Client: My target is ciliogenesis-associated TTC17-interacting protein from Galloanserae, possibly just one domain of it: MEAAAKFLKRIGPEELERCLFAETLALAGGCAGGQLWVGASPAPYSRDGRRVHSCLLVRAESRGELGGVPFRSTLTGYVSMRLETLEQEQHESLELGAHPIERRTRMVQHPRGMTVTVSTREGKAEPQSREFSHGWASLGGLLGEAAGLLLLRVLARRRAVPPGLVFPAIDSEGHLGTTTY

My starting binder is an antibody Fv: VH: DVQLQESGPSLVKPSQTLSLTCSVTGDSKEDVYVSWIRKFPGNRLEYMGYVLISGLTYYNPSLKSRISITRDTSKNQYYLDLNSVTTEDTATYYCANYYSPYWGQGTLVTVSA VL: DIVLTQSPATLSVTPGNSVSLSCRASQSIFYFLHWYQQKSHESPRLLIKAASTLESGIPSRFSGSGSGTDFTLSINSVETEDFGMYFCQQNFNLLKTFGGGTKLEIK

Predicted complex (target, then binder):
């Protein structure tokens, strides 16, 4: 939405850099013995010989059990100083006996928009991949999970009531949807 | 690629301020995150601190009262000032990119009367 | 502060033999550990990032393993060019720290 995109443009590099952090959290609820590490740090970004020297790397890793089944999730996101997602990868795995289930969702920015690749693997079968392309017209104000974590920290530091704005989002299946903050 | 080069005096007297410059060159037009690290005689490395794109700084607590890291974005230069030095500050000083394989060549600074 | 303890302090090896260097963290740092090599009169050189990822241009005889608090750098078939200092560095929190180093020297 236009209002969401305008809101994001008002968040500057100083405010983002004050939100750098590293934390380890115990996972509550139904995730017994689980841990979440999450952090944001300065980093360069490089892809196909091109470099961006001023961005934020958001990383998250969680491990635990869901109903006695071990799971692991990782998130790596390169976010520009304007909260734009340059690249993001999420890898999720569930060790269901001898039949592991894995999913990788990768988002990569390019000049005309965003390419999303979703790869799934069950057991020892060959991975299956799907690719989606989304143009910039549908992505105004897009927040990936990594950029969303940074936005939440900006809002927390401001001690502000969340704006209630609707943002474009890409779900775990690679489809364009929305989220509210 | 980004290249970093330290410069400054090789000899500083006790109680003076050690001042070094890191010049950053390469194919990037954007500011980079620059860190200062030093290696003491005896091969111990100490991370001194770094400066962010916005000018915010993070310093090693052991140095916080004496250290200042600043930058001049128009010259793509980054500065280390360490006040009130003693002979224990004798070390090889490096600048490096924050999350980076890129290090400067290092400059030895001797603090002696 | 996260303290990184490297052992041994000095390791003597005959070229062609394999070695392992240890780095132990005072708290879990997951896999956020880097390994550096520093030869005499040179700047540190990144070998391994994120505990196990080999940096581009580094020979495959180097490998890294571990997570949590215990990490290992392995060198298969040490070559004469490998002698020097080896440091681990944590990238877990915003203040970086280094281990005390391991000197690899010719036996």
């Amino acid at each position: 939405m236009e209002a969401a995109a305008k809101f994001l443009k008002r968040i500057g590099p100083e405010e983002l850099e004050r939100c750098l952090f590293a934390e380890t959290l115990a996972l509550a609820g139904g995730c017994a013995g689980g841990q979440l590490w999450v952090g944001a740090s300065p980093a360069p970004y490089s892809r196909d010989g091109r470099r961006v020297h001023s961005c934020l790397l958001v990383r998250a890793e969680s491990r635990g059990e869901l109903g006695g089944v071990p799971f692991r999730s990782t998130l790596t996101g390169y976010v520009s100083m304007r909260l734009e997602t340059l690249e993001q990868e999420q890898h999720e795995s569930l060790e269901l006996g001898a039949h592991p289930i894995e999913r990788r969702t990768r988002m990569v920015q390019h000049p005309r928009g965003m390419t999303v690749t979703v790869s799934t693997r069950e057991g020892k079968a060959e991975p299956q991949s799907r690719e989606f392309s989304h143009g910039w017209a549908s992505l105004g104000g897009l927040l990936g999970e990594a950029a969303g974590l940074l936005l939440l920290r900006v809002l927390a530091r401001r001690r502000a009531v969340p704006p209630g704005l609707v943002f474009p989002a890409i779900d775990s299946e690679g489809h364009l949807g929305t989220t509210t903050y | 690629d980004v290249q970093l080069q330290e410069s400054g005096p090789s000899l500083v007297k006790p109680s003076q301020t050690l001042s070094l410059t890191c010049s950053v060159t390469g194919d990037s037009k954007e500011d980079v995150y620059v860190s200062w690290i030093r290696k003491f005689p005896g091969n111990r490395l100490e991370y001194m601190g770094y400066v962010l794109i916005s000018g915010l700084t993070y310093y090693n607590p052991s140095l916080k009262s004496r250290i200042s890291i600043t930058r001049d974005t128009s010259k793509n230069q980054y500065y280390l000032d360490l006040n009130s030095v003693t002979t224990e500050d004798t070390a090889t000083y490096y600048c490096a990119n924050y999350y980076s394989p890129y290090w400067g060549q290092g400059t030895l600074v001797t603090v002696s009367a | 502060d996260i303290v990184l303890t490297q052992s041994p302090a000095t390791l003597s090896v005959t070229p062609g033999n394999s070695v392992s260097l240890s780095c132990r963290a005072s708290q879990s740092i997951f896999y956020f550990l880097h390994w550096y090599q520093q030869k005499s009169h040179e700047s540190p050189r990144l070998l391994i990032k994120a505990a196990s990822t080999l940096e581009s241009g580094i020979p495959s005889r180097f490998s890294g393993s571990g997570s949590g608090t215990d990490f290992t750098l392995s060198i298969n078939s040490v070559e004469t060019e490998d002698f020097g200092m080896y440091f681990c560095q944590q990238n877990f929190n915003l203040l970086k720290t280094f281990g005390g180093g391991t000197k690899l020297e010719i036996k």

Where does it sit?

Consultant: It spans a target helix bearing Glu14, Glu17 and Arg18, and strands bearing Trp37, Pro42, Arg59 and Glu61. Heavy-chain loops cover the helix and Pro42, while light-chain loops cover Trp37 and Glu61. Numbering is sequential along each chain. All structures and binding changes here are computed predictions, unconfirmed by measurement.

Client: Heavy-chain Tyr33 hydrogen-bonds to target Glu17 and rests on Pro42. Is tyrosine 33 to asparagine favourable for binding?

Consultant: No, it is predicted to be very unfavourable. No reliable pose emerges. Asparagine is probably too short to reach the glutamate, and it has no ring to cover the proline.

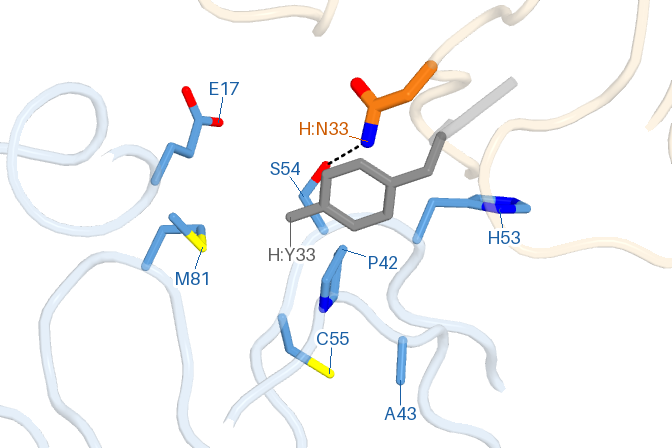
Heavy-chain tyrosine 33 (gray, old) to asparagine (orange, new), with target residues including Glu17 and Pro42 in blue. The close-ups each come from a single predicted structure, whose polar contacts are dashed; the description keeps to bonds found in a majority of the models.

Client: Light-chain Tyr31 lies against target Glu61. Is tyrosine 31 to lysine a gain or a loss?

Consultant: Seemingly a wash in the model, so the starting design remains our template, the best so far. Lysine makes no lasting contact despite the nearby acid, suggesting that this position contributes little.

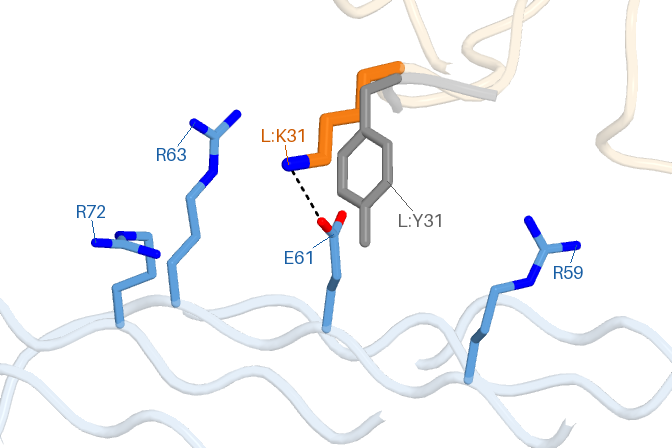
Light-chain tyrosine 31 to lysine, near target Arg59 and Glu61.

Client: Take heavy-chain serine 54 to threonine and tyrosine 102 to aspartate, with light-chain tyrosine 31 to isoleucine. Ser54 touches target Glu14 and hydrogen-bonds to Glu17, Tyr102 has no steady partner, and Tyr31 meets target Glu61. Do we lose affinity?

Consultant: Yes, predicted affinity falls. The variant cannot be placed with confidence, and none of the three mutations can be singled out.

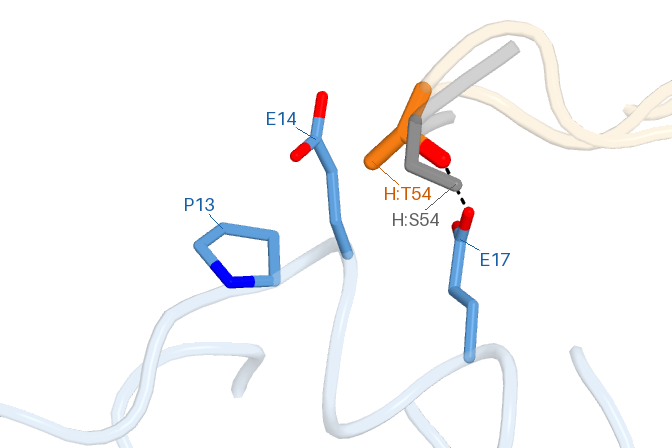
Heavy-chain serine 54 to threonine, near target Glu14 and Glu17.

Client: Heavy-chain Tyr99 touches target Ala43 and Pro44 and hydrogen-bonds to Arg59; light-chain Phe32 covers target Trp37 and Arg59. True or false: heavy-chain serine 54 to glutamate and tyrosine 99 to methionine, with light-chain phenylalanine 32 to serine, change binding very little.

Consultant: False; predicted binding deteriorates sharply, leaving no dependable pose. The new glutamate may repel target Glu14 and Glu17, and losing two aromatic rings could also cost packing.

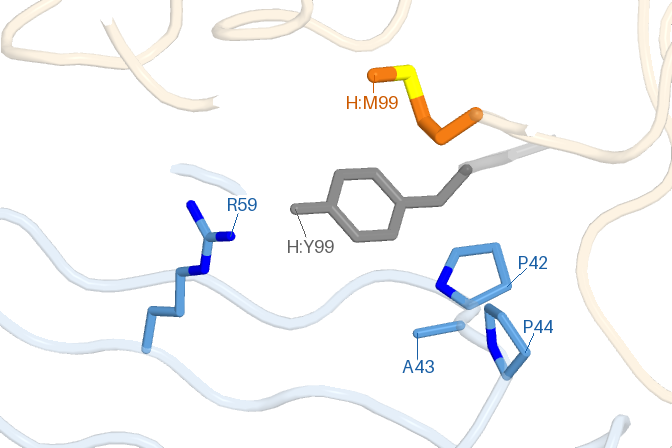
Heavy-chain tyrosine 99 to methionine, overlaid on the template's pose near target Pro44 and Arg59.

Client: Heavy-chain Leu56 lies across target Glu14, Glu17 and Arg18. Does leucine 56 to lysine tighten or loosen the complex?

Consultant: It greatly loosens the modelled complex, and the pose becomes uncertain. Charged side chains also have hydrocarbon stems, and leucine probably packs against those. A charge here may be hard to bury, particularly beside target Arg18.

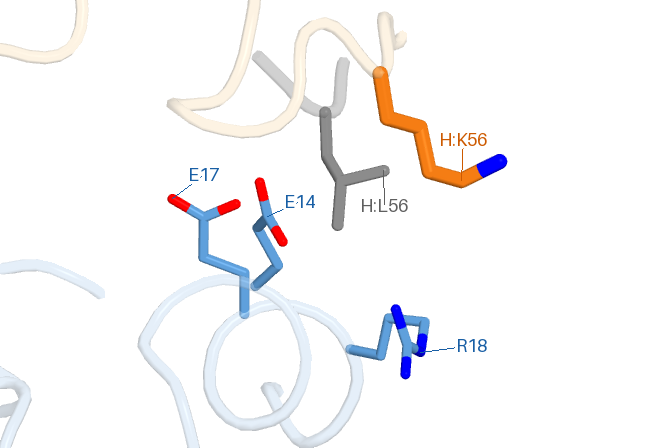
Heavy-chain leucine 56 to lysine, near target Glu14, Glu17 and Arg18.

Client: Heavy-chain Tyr98 rests on target Pro42. Is tyrosine 98 to serine favourable?

Consultant: It is predicted to be neutral, so the template stays. Serine only grazes target Pro44, but hydrogen bonds appear from heavy-chain Tyr33 to the target's Cys55 backbone and from the light-chain Asn91 backbone to target Arg59. These may offset the missing ring.

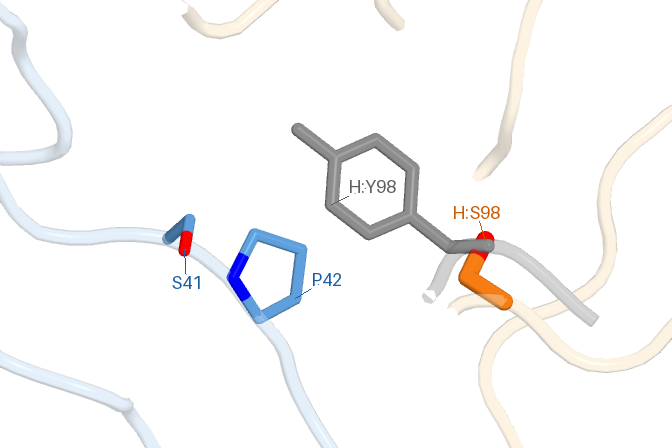
Heavy-chain tyrosine 98 to serine, near target Ser41 and Pro42.

Client: Light-chain Phe92 sits against target Trp37. Is phenylalanine 92 to lysine a gain or a loss?

Consultant: Seemingly a gain in predicted binding, and this becomes the template. Lysine still meets Trp37, perhaps laying its stem along the ring while its charge stays solvated. Backbone hydrogen bonds also form from heavy-chain Asp31 to target Ser54 and from light-chain Asn91 to target Arg59.

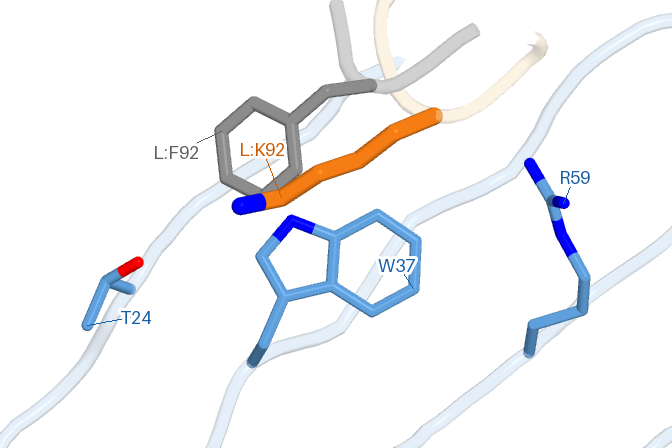
Light-chain phenylalanine 92 to lysine, near target Trp37 and Arg59.

Client: Back at target Pro42, if we mutate heavy-chain tyrosine 98 to isoleucine, do we lose affinity?

Consultant: No, we gain predicted affinity, and Ile98 joins the template. It keeps the Pro42 contact, while heavy-chain Glu30 gains a hydrogen bond to the target's His53 backbone and heavy-chain Asp31 loses its backbone bond. A compact hydrophobic group may suit the proline better than bulky tyrosine or polar serine.

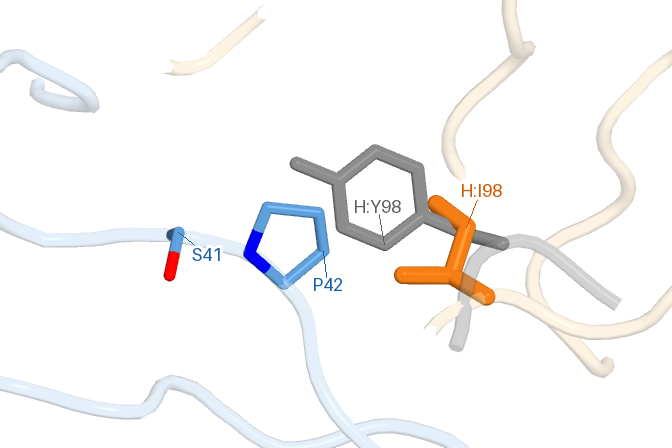
Heavy-chain tyrosine 98 to isoleucine, near target Ser41 and Pro42.

Client: Consider heavy-chain tyrosine 50 to phenylalanine and serine 54 to threonine, with light-chain asparagine 91 to leucine. The originals meet target Pro42, the helix glutamates and Arg59, respectively. True or false: binding changes very little.

Consultant: False; computed binding deteriorates. All three keep those contacts, and the two heavy-chain replacements even add some. However, heavy-chain Ile53 leaves target Pro13, and heavy-chain Tyr99 leaves target Pro42 and Pro44. The cost may therefore be indirect.

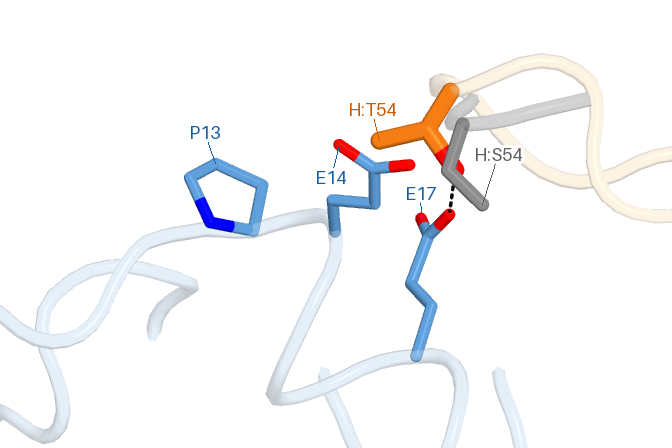
Heavy-chain serine 54 to threonine, near target Pro13, Glu14 and Glu17.

Client: Heavy-chain Glu30 contacts target Val52 and His53, and heavy-chain Ile53 contacts target Pro13, Glu17, Ser54 and Met81. Do glutamate 30 to lysine and isoleucine 53 to leucine, plus light-chain asparagine 91 to aspartate at target Arg59, tighten or loosen the complex?

Consultant: Neither; modelled binding is about the same, and the template stays. Asp91 adds a salt bridge to target Arg59, but Lys30 disengages and Leu53 misses target Pro13 and Met81. Gains and losses may cancel.

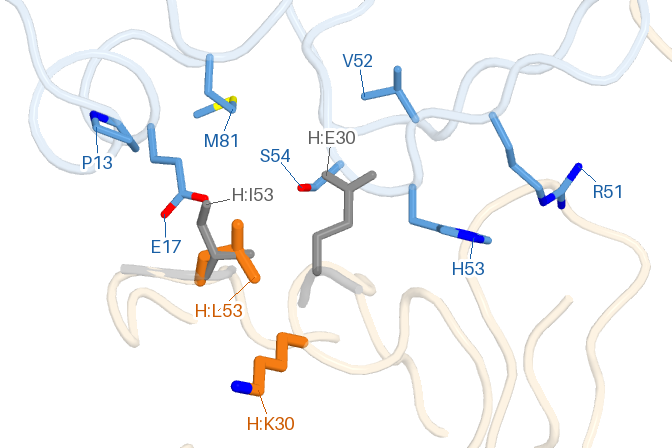
Heavy-chain isoleucine 53 to leucine and glutamate 30 to lysine, near target Glu17, His53 and Ser54.

Client: Heavy-chain Leu56 now touches target Glu17 and Arg18; light-chain Phe30 touches target Trp37 and Glu61. Is it favourable to combine leucine 56 to aspartate, phenylalanine 30 to tyrosine and, at target Arg59, light-chain asparagine 91 to valine?

Consultant: No, the prediction is strongly unfavourable, with no trustworthy pose. A charge at heavy-chain position 56 is a plausible cause, given the lysine result, but the other mutations could contribute.

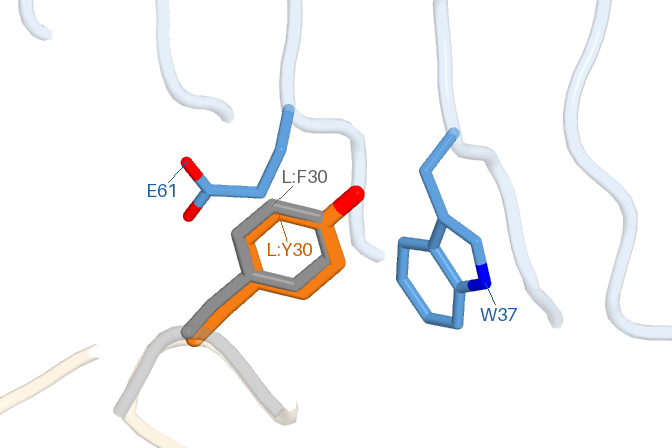
Light-chain phenylalanine 30 to tyrosine, overlaid on the template's pose near target Trp37 and Glu61.

Client: Is heavy-chain glutamate 30 to lysine alone, at target Val52 and His53, a gain or a loss?

Consultant: Seemingly neither in the prediction, so it is not kept. Lysine again finds no steady partner, and heavy-chain Ile53 slips off target Ser54. The glutamate's hydrogen bond appears dispensable.

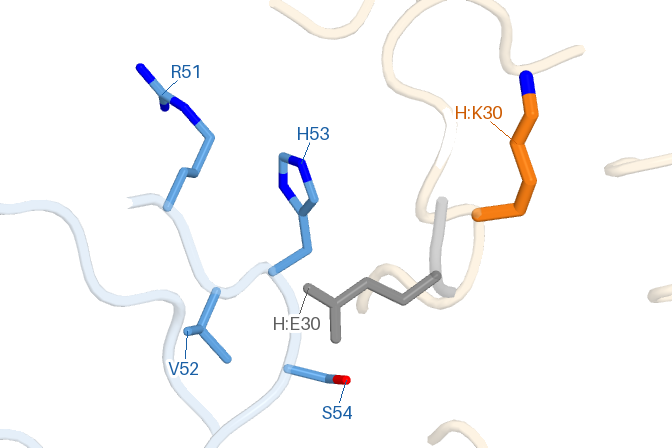
Heavy-chain glutamate 30 to lysine, near target Val52 and His53.

Client: Heavy-chain Tyr33 now touches target Pro42, Ala43 and Ser54 while bonding to Glu17. With tyrosine 33 to isoleucine, do we lose affinity?

Consultant: Yes, predicted affinity falls steeply. The pose shifts, and isoleucine merely brushes target Ser54. With both a polar and a hydrophobic replacement faring badly, this position probably needs tyrosine's combination of ring and far-reaching hydroxyl.

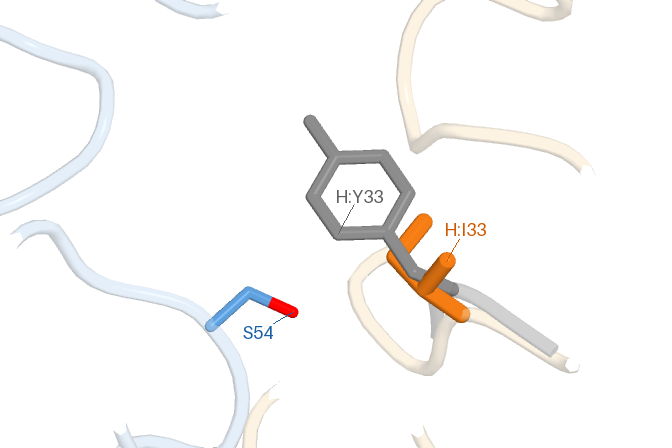
Heavy-chain tyrosine 33 to isoleucine, with the binders superimposed near target Ser54.

Client: Take heavy-chain isoleucine 98 to valine, tyrosine 99 to alanine and proline 101 to glutamate. Ile98 touches target Pro42, Tyr99 hydrogen-bonds to target Ser41 and covers Pro42 through Pro44, and Pro101 has no stable contact. True or false: binding changes very little.

Consultant: False; predicted binding improves, and all three enter the template. Val98 keeps target Pro42, Ala99 sits against target Pro44, and Glu101 just skims it. Light-chain Asn91 gains another hydrogen bond to target Arg59. Smaller side chains at 98 and 99 may let the loop settle, though no single mutation can take the credit.

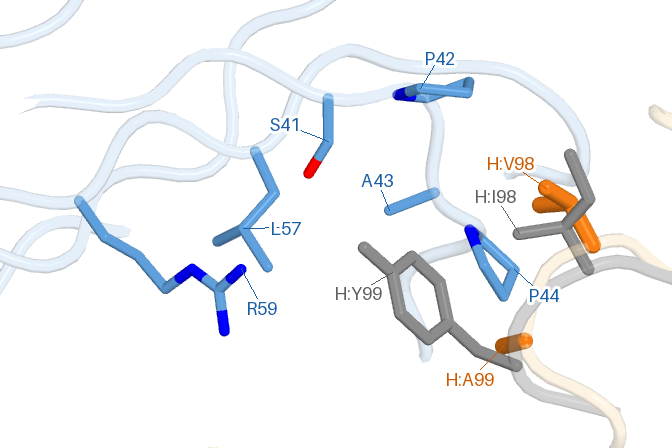
Heavy-chain tyrosine 99 to alanine and isoleucine 98 to valine, near target Pro42, Pro44 and Arg59.

Client: Now heavy-chain valine 98 to lysine, at target Pro42, comes with light-chain lysine 92 to methionine, at target Trp37, and light-chain leucine 94 to methionine, at target Leu20, Phe21 and Ser41. Tighter or looser?

Consultant: The modelled complex is much looser, and the antibody docks differently. Lys98 grazes target Arg18, Met92 moves to target Arg82, and Met94 lies among target Glu17, Leu20, Pro42, Ser54 and Met81. A charge facing the proline might disrupt the original fit, but this variant cannot isolate that.

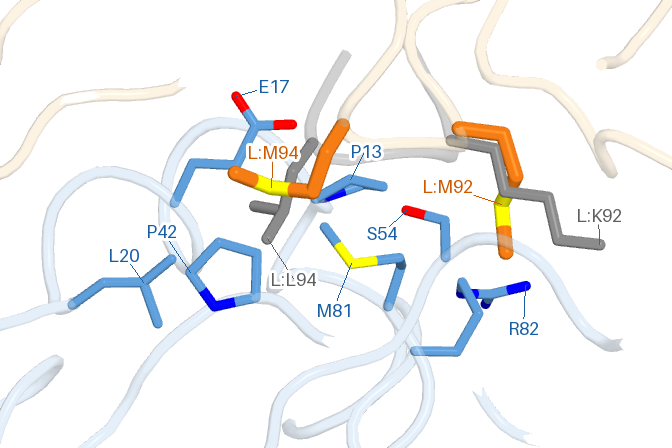
Light-chain leucine 94 and lysine 92 to methionine, with the binders superimposed near target Leu20, Met81 and Arg82.

Client: Heavy-chain Ala99 and Glu101 lie by target Pro44, and light-chain Lys92 by target Trp37. Are alanine 99 to tyrosine, glutamate 101 to proline and lysine 92 to leucine favourable together?

Consultant: No, they are predicted to be highly unfavourable. Tyr99 regains target Ser41, Pro42 and Ala43, Pro101 makes no steady contact, and Leu92 keeps target Trp37. Light-chain Asn91 loses its extra bond to target Arg59. These mutations remove residues from two earlier gains, though the contacts hardly explain so large a drop.

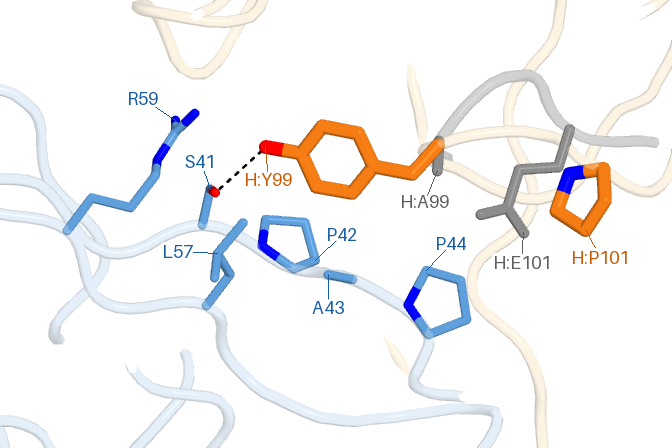
Heavy-chain alanine 99 to tyrosine and glutamate 101 to proline, near target Ser41, Pro44 and Arg59.

Client: Consider heavy-chain leucine 56 to valine, with light-chain asparagine 91 to aspartate and leucine 95 to isoleucine. Leu56 touches target Arg18, Asn91 bonds to target Arg59, and Leu95 has no regular partner. Gain or loss?

Consultant: Seemingly a wash in the model, so the template stands. Val56 lies against target Glu17 and Arg18, Asp91 forms a salt bridge with target Arg59, and Ile95 stays clear. Valine may be tolerated because it keeps position 56 nonpolar. Again, the salt bridge comes with no net benefit.

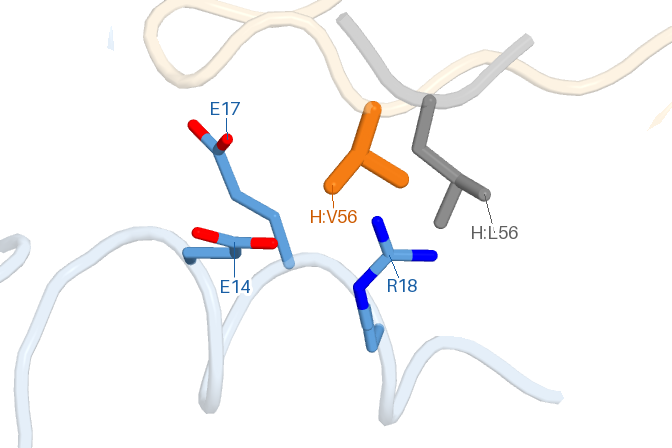
Heavy-chain leucine 56 to valine, near target Glu17 and Arg18.

Client: Which design comes out best overall?

Consultant: The current template, predicted to bind far better than the start. It carries heavy-chain tyrosine 98 to valine, tyrosine 99 to alanine and proline 101 to glutamate, plus light-chain lysine in place of phenylalanine 92. Its sequence is: VH: DVQLQESGPSLVKPSQTLSLTCSVTGDSKEDVYVSWIRKFPGNRLEYMGYVLISGLTYYNPSLKSRISITRDTSKNQYYLDLNSVTTEDTATYYCANVASEYWGQGTLVTVSA VL: DIVLTQSPATLSVTPGNSVSLSCRASQSIFYFLHWYQQKSHESPRLLIKAASTLESGIPSRFSGSGSGTDFTLSINSVETEDFGMYFCQQNKNLLKTFGGGTKLEIK

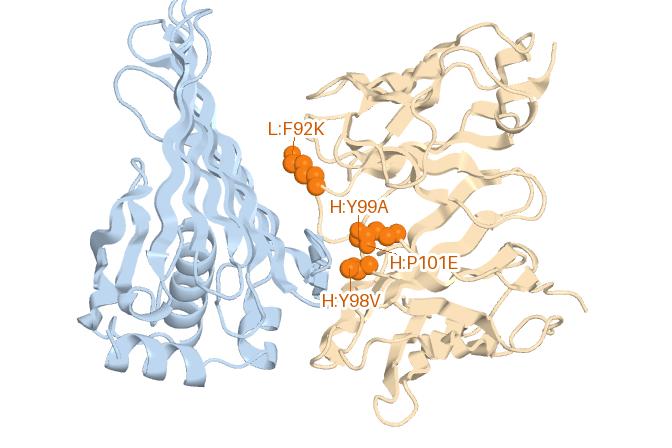
The whole final complex, with the target pale blue, the binder pale orange and the side chains that differ from the start as orange spheres.

Client: What does this target want from a binder?

Consultant: At the target helix, the predictions favour heavy-chain Tyr33 bridging to Glu17 from Pro42, and a nonpolar heavy-chain residue 56 against target Arg18. Heavy-chain Ser54 also seems worth keeping, though its replacements appear only in combinations. Over target Pro42 and Pro44, they favour a compact hydrophobic heavy-chain residue 98, best as valine alongside Ala99 and Glu101.

On the light chain, they favour Lys92 against target Trp37 and a residue 91 whose side chain can bond to target Arg59. Light-chain Phe30, Phe32 and Leu94 supply packing, although none is varied alone. Heavy-chain position 30 and light-chain position 31 both tolerate lysine. The predictions argue against shortening heavy-chain Tyr33 or charging heavy-chain position 56 and, less certainly, against charges at heavy-chain positions 54 and 98.